# Side-chain swaps in a minibinder for an archaeal HEPN protein

Target, an archaeal HEPN domain-containing protein: MFTKEDVEILAYQRYTSGEDYDKSVWYLAELVVKILKNAKNGYDIKPLETDNLVLLLNENVNGELIEPTQDEIKELAKVIYYEHPEKSKLHFFIAEKQLLLEEIKRVIKENSINQ

Starting binder, 70 residues: SLEDVIEEVKSLFEEAAPDDPIFQKLYNVFKNLVKSVDKADSFEKLMIKLNLILIGIVVEDQIEKLEEQQ

Co-folded model of the target and the binder:
């Protein structure tokens, strides 16, 4: 489980890393599409009460993360790129989605072990 | 559009069982997202829309899960 402070710390680390802007846009798109594709893959839901974030727990018996296609990522990346977000905001949302995805992976791993 | 997504998710909550604690938590997140729209820039509105789509998926799943228990 993560907090808003955890997001802010990771976002700062990402902001200072010097990552290419276009790569950062692509990565946010990848994270969001991956989260959305895995949202329907479970039976139990635990909302995470951070500002604008709901955590979806994927407890699929098989425990496999569904990977997005390159076309799915590309379509969202175009939309994000068109919005031309400030770098600091971009990295804040990347950090938020990265931590959410890591929580989803943890639940998948724990469910796999308990079987 | 953002407004269309807001109305769609709102209608899903109208189908939900109001006394279920999962729906109550999701509704509070929904209200906070909608409240944040007023001061959001265009990128933030996109991120709010994507979070609302996610909530819609979760609410719809919970409705279906509860219907299967009947």
């Amino acid at each position: 489980m993560f907090t808003k402070e955890d997001v802010e710390i990771l976002a700062y680390q990402r902001y200072t890393s010097g990552e290419d802007y276009d790569k950062s846009v692509w990565y946010l798109a990848e994270l969001v599409v991956k989260i959305l594709k895995n949202a329907k893959n479970g039976y139990d839901i635990k909302p995470l009460e951070t500002d604008n974030l709901v955590l979806l727990l994927n407890e699929n018996v098989n425990g496999e993360l569904i990977e997005p296609t390159q076309d799915e990522i590309k379509e969202l990346a175009k939309v994000i790129y068109y919005e031309h977000p400030e770098k600091s905001k971009l990295h804040f949302f990347i950090a938020e989605k990265q931590l959410l995805l890591e929580e989803i992976k943890r639940v998948i791993k724990e469910n796999s072990i308990n079987q | 559009s953002l407004e269309d997504v807001i109305e769609e998710v709102k209608s899903l909550f109208e189908e939900a069982a109001p006394d279920d604690p999962i729906f109550q938590k999701l509704y509070n997140v929904f209200k906070n997202l909608v409240k944040s729209v007023d001061k959001a820039d265009s990128f933030e509105k996109l991120m709010i829309k994507l979070n609302l789509i996610l909530i819609g998926i979760v609410v719809e799943d919970q409705i279906e899960k509860l219907e299967e228990q009947q």

The site is a largely hydrophobic helical surface that includes target L28, V32, L36, L76 and F93, bordered by charged residues and a loop carrying I45 and P47. Binder helix 3 lies along it, with helix 2 alongside. However plausible, all structures and binding effects here are computed, not measured.

Each candidate is made from, and compared with, the current lead, initially the starting binder. Swaps always refer to binder residues.

## Helix 3 and its helix 2 flank

What is the expected affinity change for L26->W with F43->L?

Prediction: A large decrease. On helix 2, W26 adds packing against target I45, K46 and P47. On helix 3, F43 touches target L28, E83, P85, K89, L90 and F93, and leucine loses the first two. An underfilled pocket is a plausible cause, though the paired swaps cannot be separated.

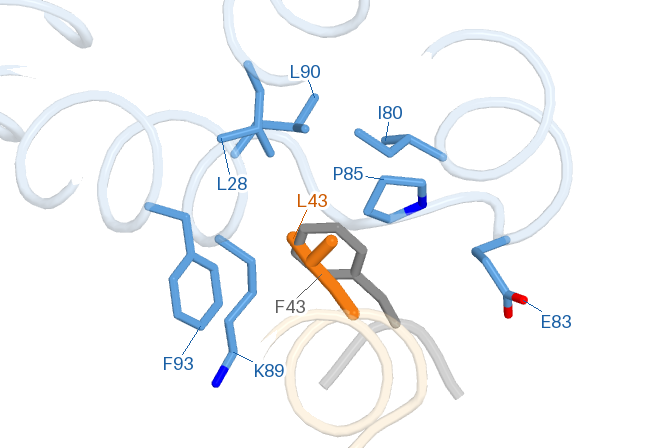
F43->L beside target L28, E83 and F93, with the old side chain gray, the new one orange and target residues blue. The close-ups each come from a single predicted structure, whose polar contacts are dashed; the text counts only contacts that most of the models share.

Estimate whether K25->F with L46->F improves, impairs or maintains binding.

Prediction: Likely impairs it severely. F25 on helix 2 keeps the lysine's contact with target P47. On helix 3, F46 trades target I80 for L76 while keeping V79, and binder F43 loses target L90. The rigid ring may fit poorly, but either swap could contribute.

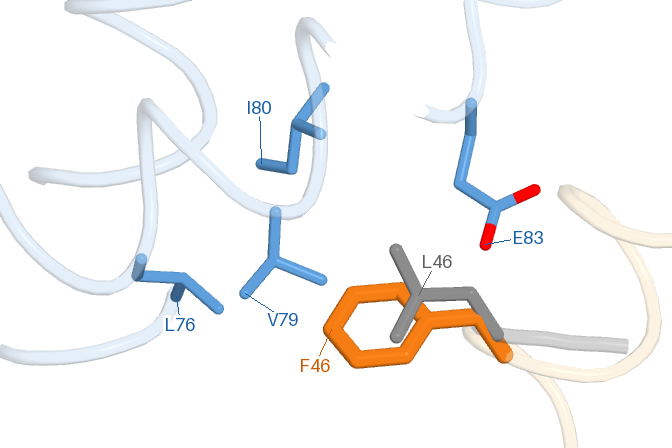
L46->F near target L76, V79 and I80.

Judge F43->Y with E44->L: does modelled binding drop?

Prediction: Yes, steeply. The candidate has no reliable pose, so its contacts are unknown. The swaps add a hydroxyl to the tightly surrounded ring and remove the acid that pairs with target K89; either could be costly.

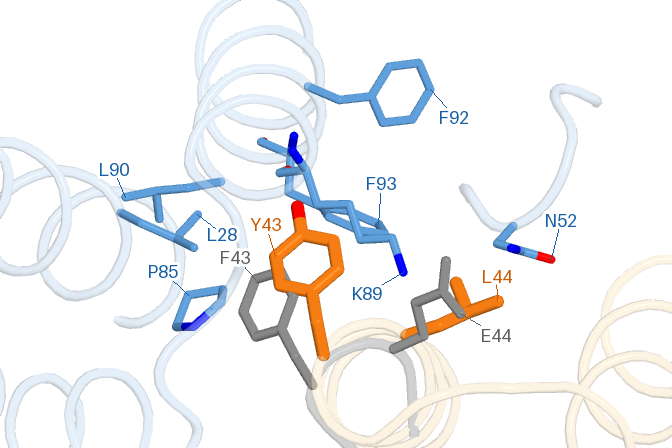
F43->Y and E44->L laid onto the earlier design's pose, near target L28, K89 and F93.

How is affinity expected to change with L46->A and I57->T?

Prediction: A large decrease. A46 gives up target V79 and I80, while T57, farther along helix 3, keeps target K40 but loses A39. Both side chains shrink, so lost hydrophobic packing is a reasonable explanation.

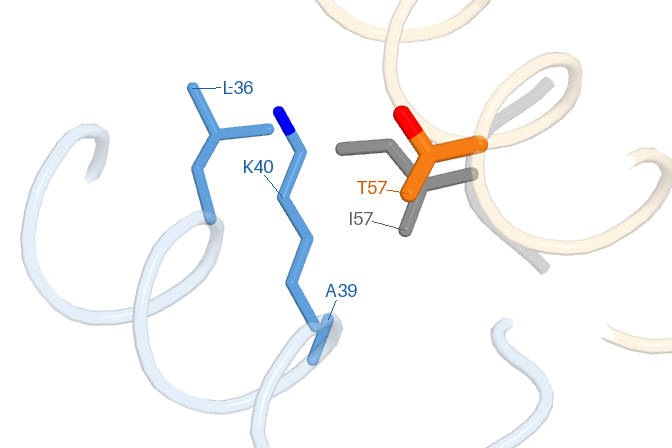
I57->T near target A39 and K40.

Estimate the effect of L46->W alone on binding.

Prediction: Likely impairs it greatly. Tryptophan keeps target V79 and I80 and adds L76, but the binder shifts. Its F43 loses target L28 and L90, and its M47 also loses L28. Extra bulk seems to pry neighboring contacts apart.

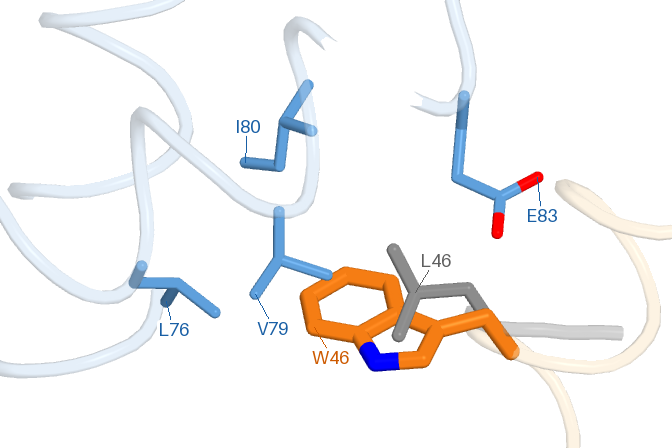
L46->W against target L76, V79 and I80.

Judge K25->E: does computed binding weaken?

Prediction: No, it climbs, and this candidate becomes the current lead. K25 rests against target P47, whereas E25 only grazes target I45 and K46. Packing does not explain the gain; a negative charge may simply be better suited to the neighborhood of target K46.

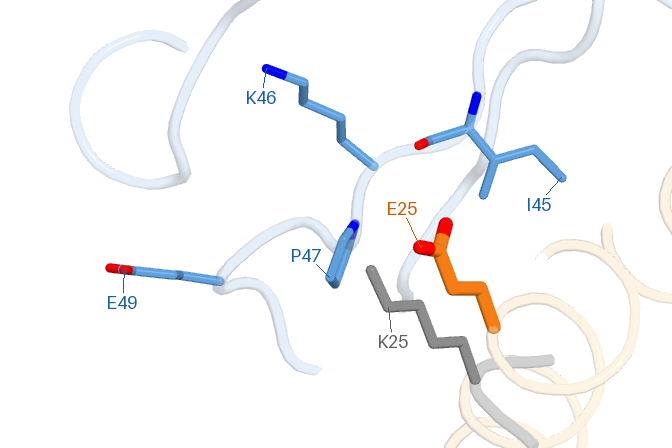
K25->E near target I45, K46 and P47.

## The middle of helix 3

What affinity change is expected from L50->P with N51->G?

Prediction: A large decrease. P50 touches target L36 instead of V32 and L76, and G51 loses the asparagine's hydrogen bond to target K97. The pose shifts, and new contacts from binder E44 and M47 do not compensate. Proline and glycine both tend to destabilize helices, which may add to the damage.

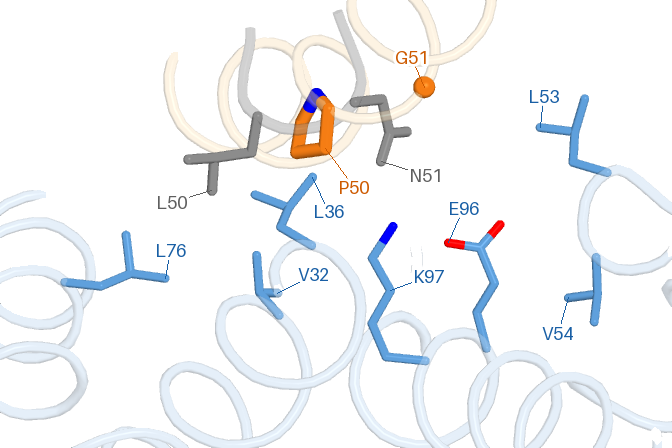
L50->P and N51->G near target V32, L36, L76 and K97.

Estimate whether N51->I helps, harms or preserves binding.

Prediction: Likely harms it badly. Isoleucine cannot hydrogen-bond to target K97 and hardly reaches it. Binder L33 also loses target N52, and binder F43 loses target L90. Position 51 appears to need a polar partner for the lysine.

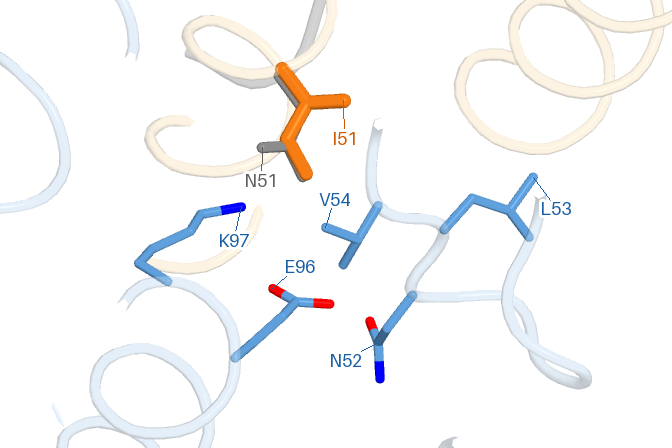
N51->I near target N52 and K97.

## The edges of the interface

Judge K39->S: does modelled binding fall?

Prediction: No, it holds about steady, and the current lead stays. Neither side chain at this helix 2 position makes lasting contact with the target, which probably explains the tolerance.

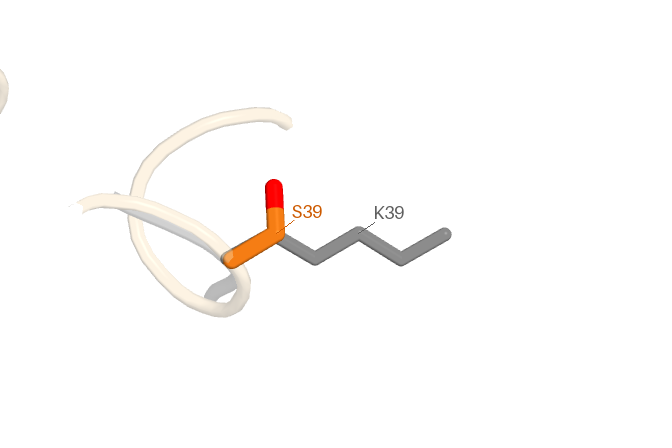
K39->S, with no target residue close enough to be drawn.

What is the expected affinity change for I22->V?

Prediction: None to speak of, so the swap is not kept. The shorter side chain on helix 2 lets go of target I45, and binder L33 loses target N52. These peripheral contacts appear dispensable.

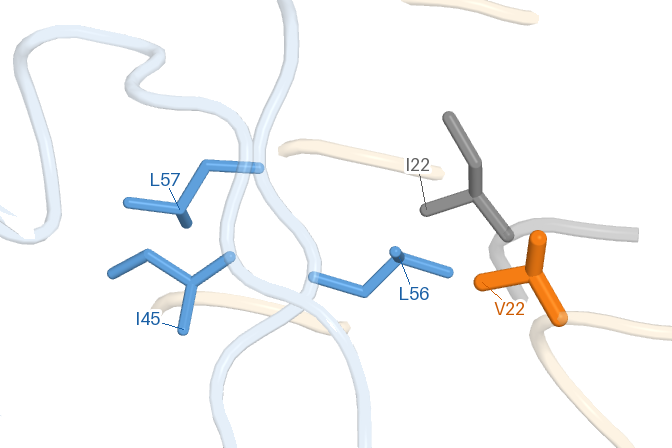
I22->V near target I45 and L56.

Estimate what K65->Y does to binding.

Prediction: Likely maintains it, leaving the current lead in place. In that design K65, near the end of helix 3, only brushes target N58. Tyrosine settles against target N60, a contact perhaps too exposed to matter.

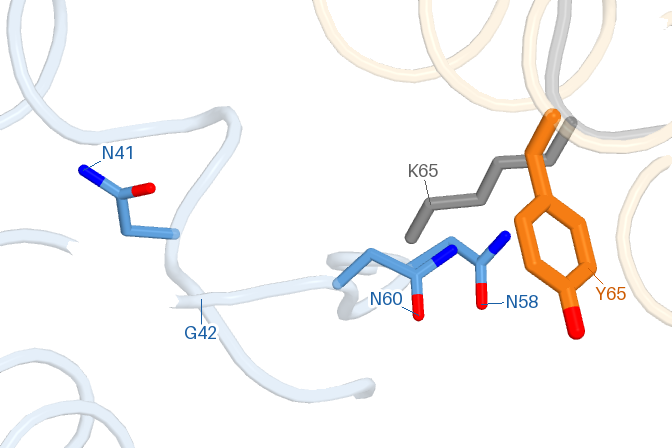
K65->Y near target N58 and N60.

## Along the helix 3 binding face

Judge L33->A with L50->Y: does computed binding drop?

Prediction: No, it stays about level, and neither swap is kept. A33 on helix 2 loses target N52, while Y50 retains target V32 and L76 and adds L36. There seems to be room for a ring at position 50, although opposing effects could be cancelling.

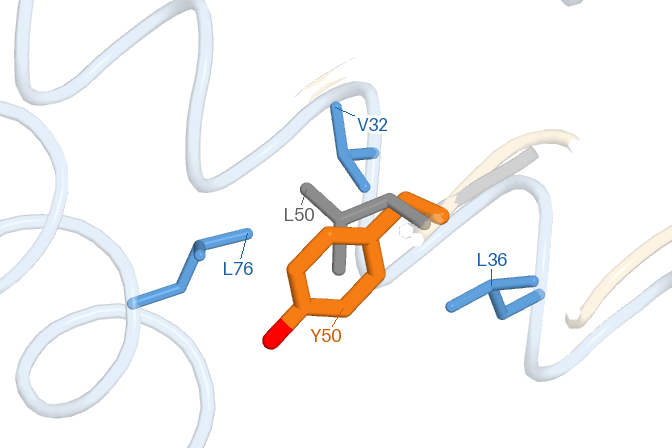
L50->Y against target V32, L36 and L76.

What affinity change is expected for N51->D with D61->N?

Prediction: An increase, and both swaps join E25 in the current lead. D51 turns the hydrogen bond with target K97 into a salt bridge, despite the like charge of nearby target E96. N61 exchanges packing on target K40 for a hydrogen bond to the backbone of target A39, and the pose shifts. Both new interactions could help, but neither is tested alone.

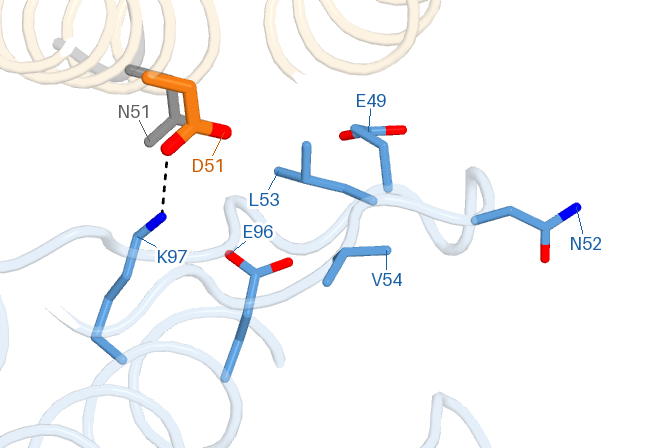
N51->D near target E96 and K97.

Estimate whether I53->E improves, impairs or maintains binding.

Prediction: Likely maintains it, and the swap is not carried forward. Both side chains only skim target L36, so the new charge probably remains in solvent.

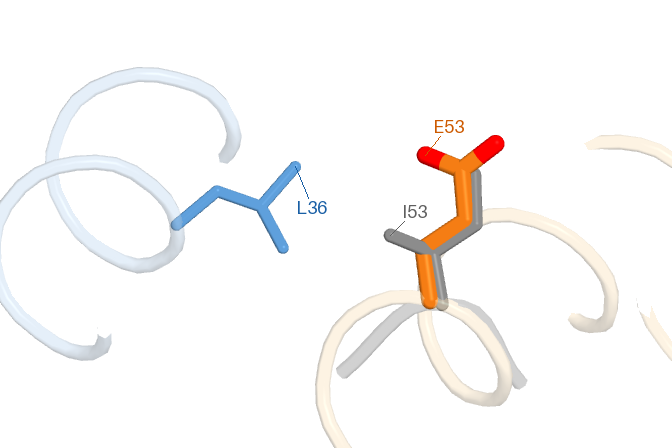
I53->E near target L36.

Judge E44->D with M47->L: does modelled binding decline?

Prediction: Yes, sharply. D44 preserves the salt bridge to target K89. L47 keeps target F93 but loses L28, and binder F43 loses target L90. Methionine's long, flexible chain may reach where branched leucine cannot, though the shorter acid could also contribute.

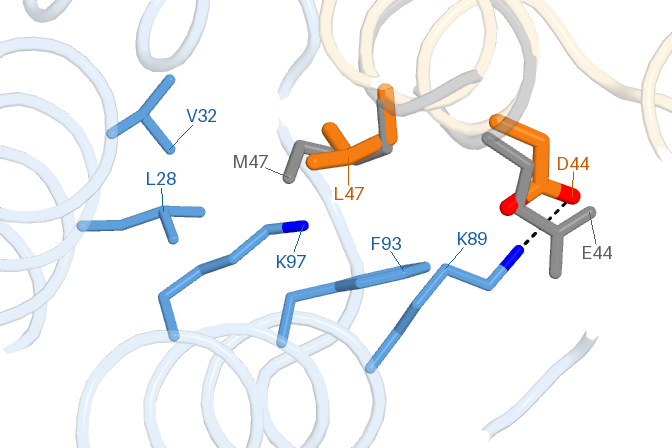
M47->L and E44->D near target L28, K89 and F93.

What is the expected affinity change for S42->T with L50->R?

Prediction: A decrease. T42 keeps the hydrogen bond to target E83, and R50 still lies against target V32 and L76, but binder F43 loses target L90. A charge on this nonpolar patch may be unfavorable, or threonine's extra methyl may disturb the neighboring ring.

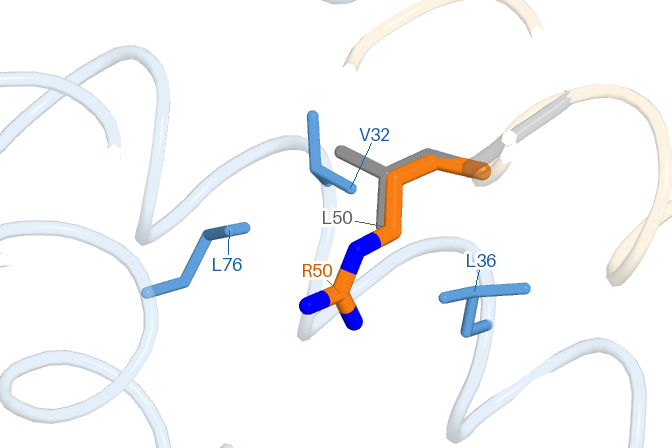
L50->R against target V32 and L76.

## What this target wants from a binder

The best design carries K25->E, N51->D and D61->N. It has a confidently modelled interface and is predicted to bind far better than the starting binder.

Final binder: SLEDVIEEVKSLFEEAAPDDPIFQELYNVFKNLVKSVDKADSFEKLMIKLDLILIGIVVENQIEKLEEQQ

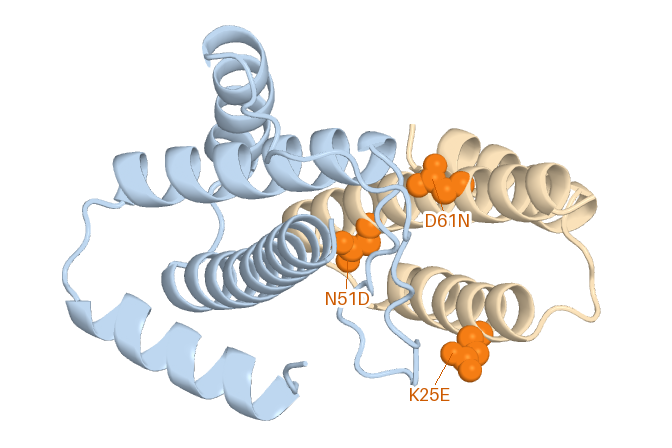
The whole final complex, with the target pale blue, the binder pale orange and side chains that differ from the start as orange spheres.

The predictions favor a closely fitted hydrophobic stripe on binder helix 3. F43 sits among target L28, L90 and F93, L46 covers target V79 and I80, and M47 spans target L28 and F93. Binder L50, L54 and I57 continue the stripe over target V32, L36 and A39. Position 50 appears to accept tyrosine, while position 54 is untested.

Around the stripe, they favor polar partners: binder S42 for target E83, acids at 41 and 44 for target K89, aspartate at 51 for target K97, and asparagine at 61 for the backbone of target A39. Glutamate is preferred to lysine at binder position 25, whereas the swaps tried at 22, 39, 53 and 65 make little difference.

They argue against tryptophan at binder position 46 and isoleucine at 51. On the less direct evidence of paired swaps, also avoid replacing F43 or M47, shrinking L46 or I57, putting arginine at 50, or placing proline and glycine mid-helix. A new contact is a poor bargain if it unseats the packing around binder F43.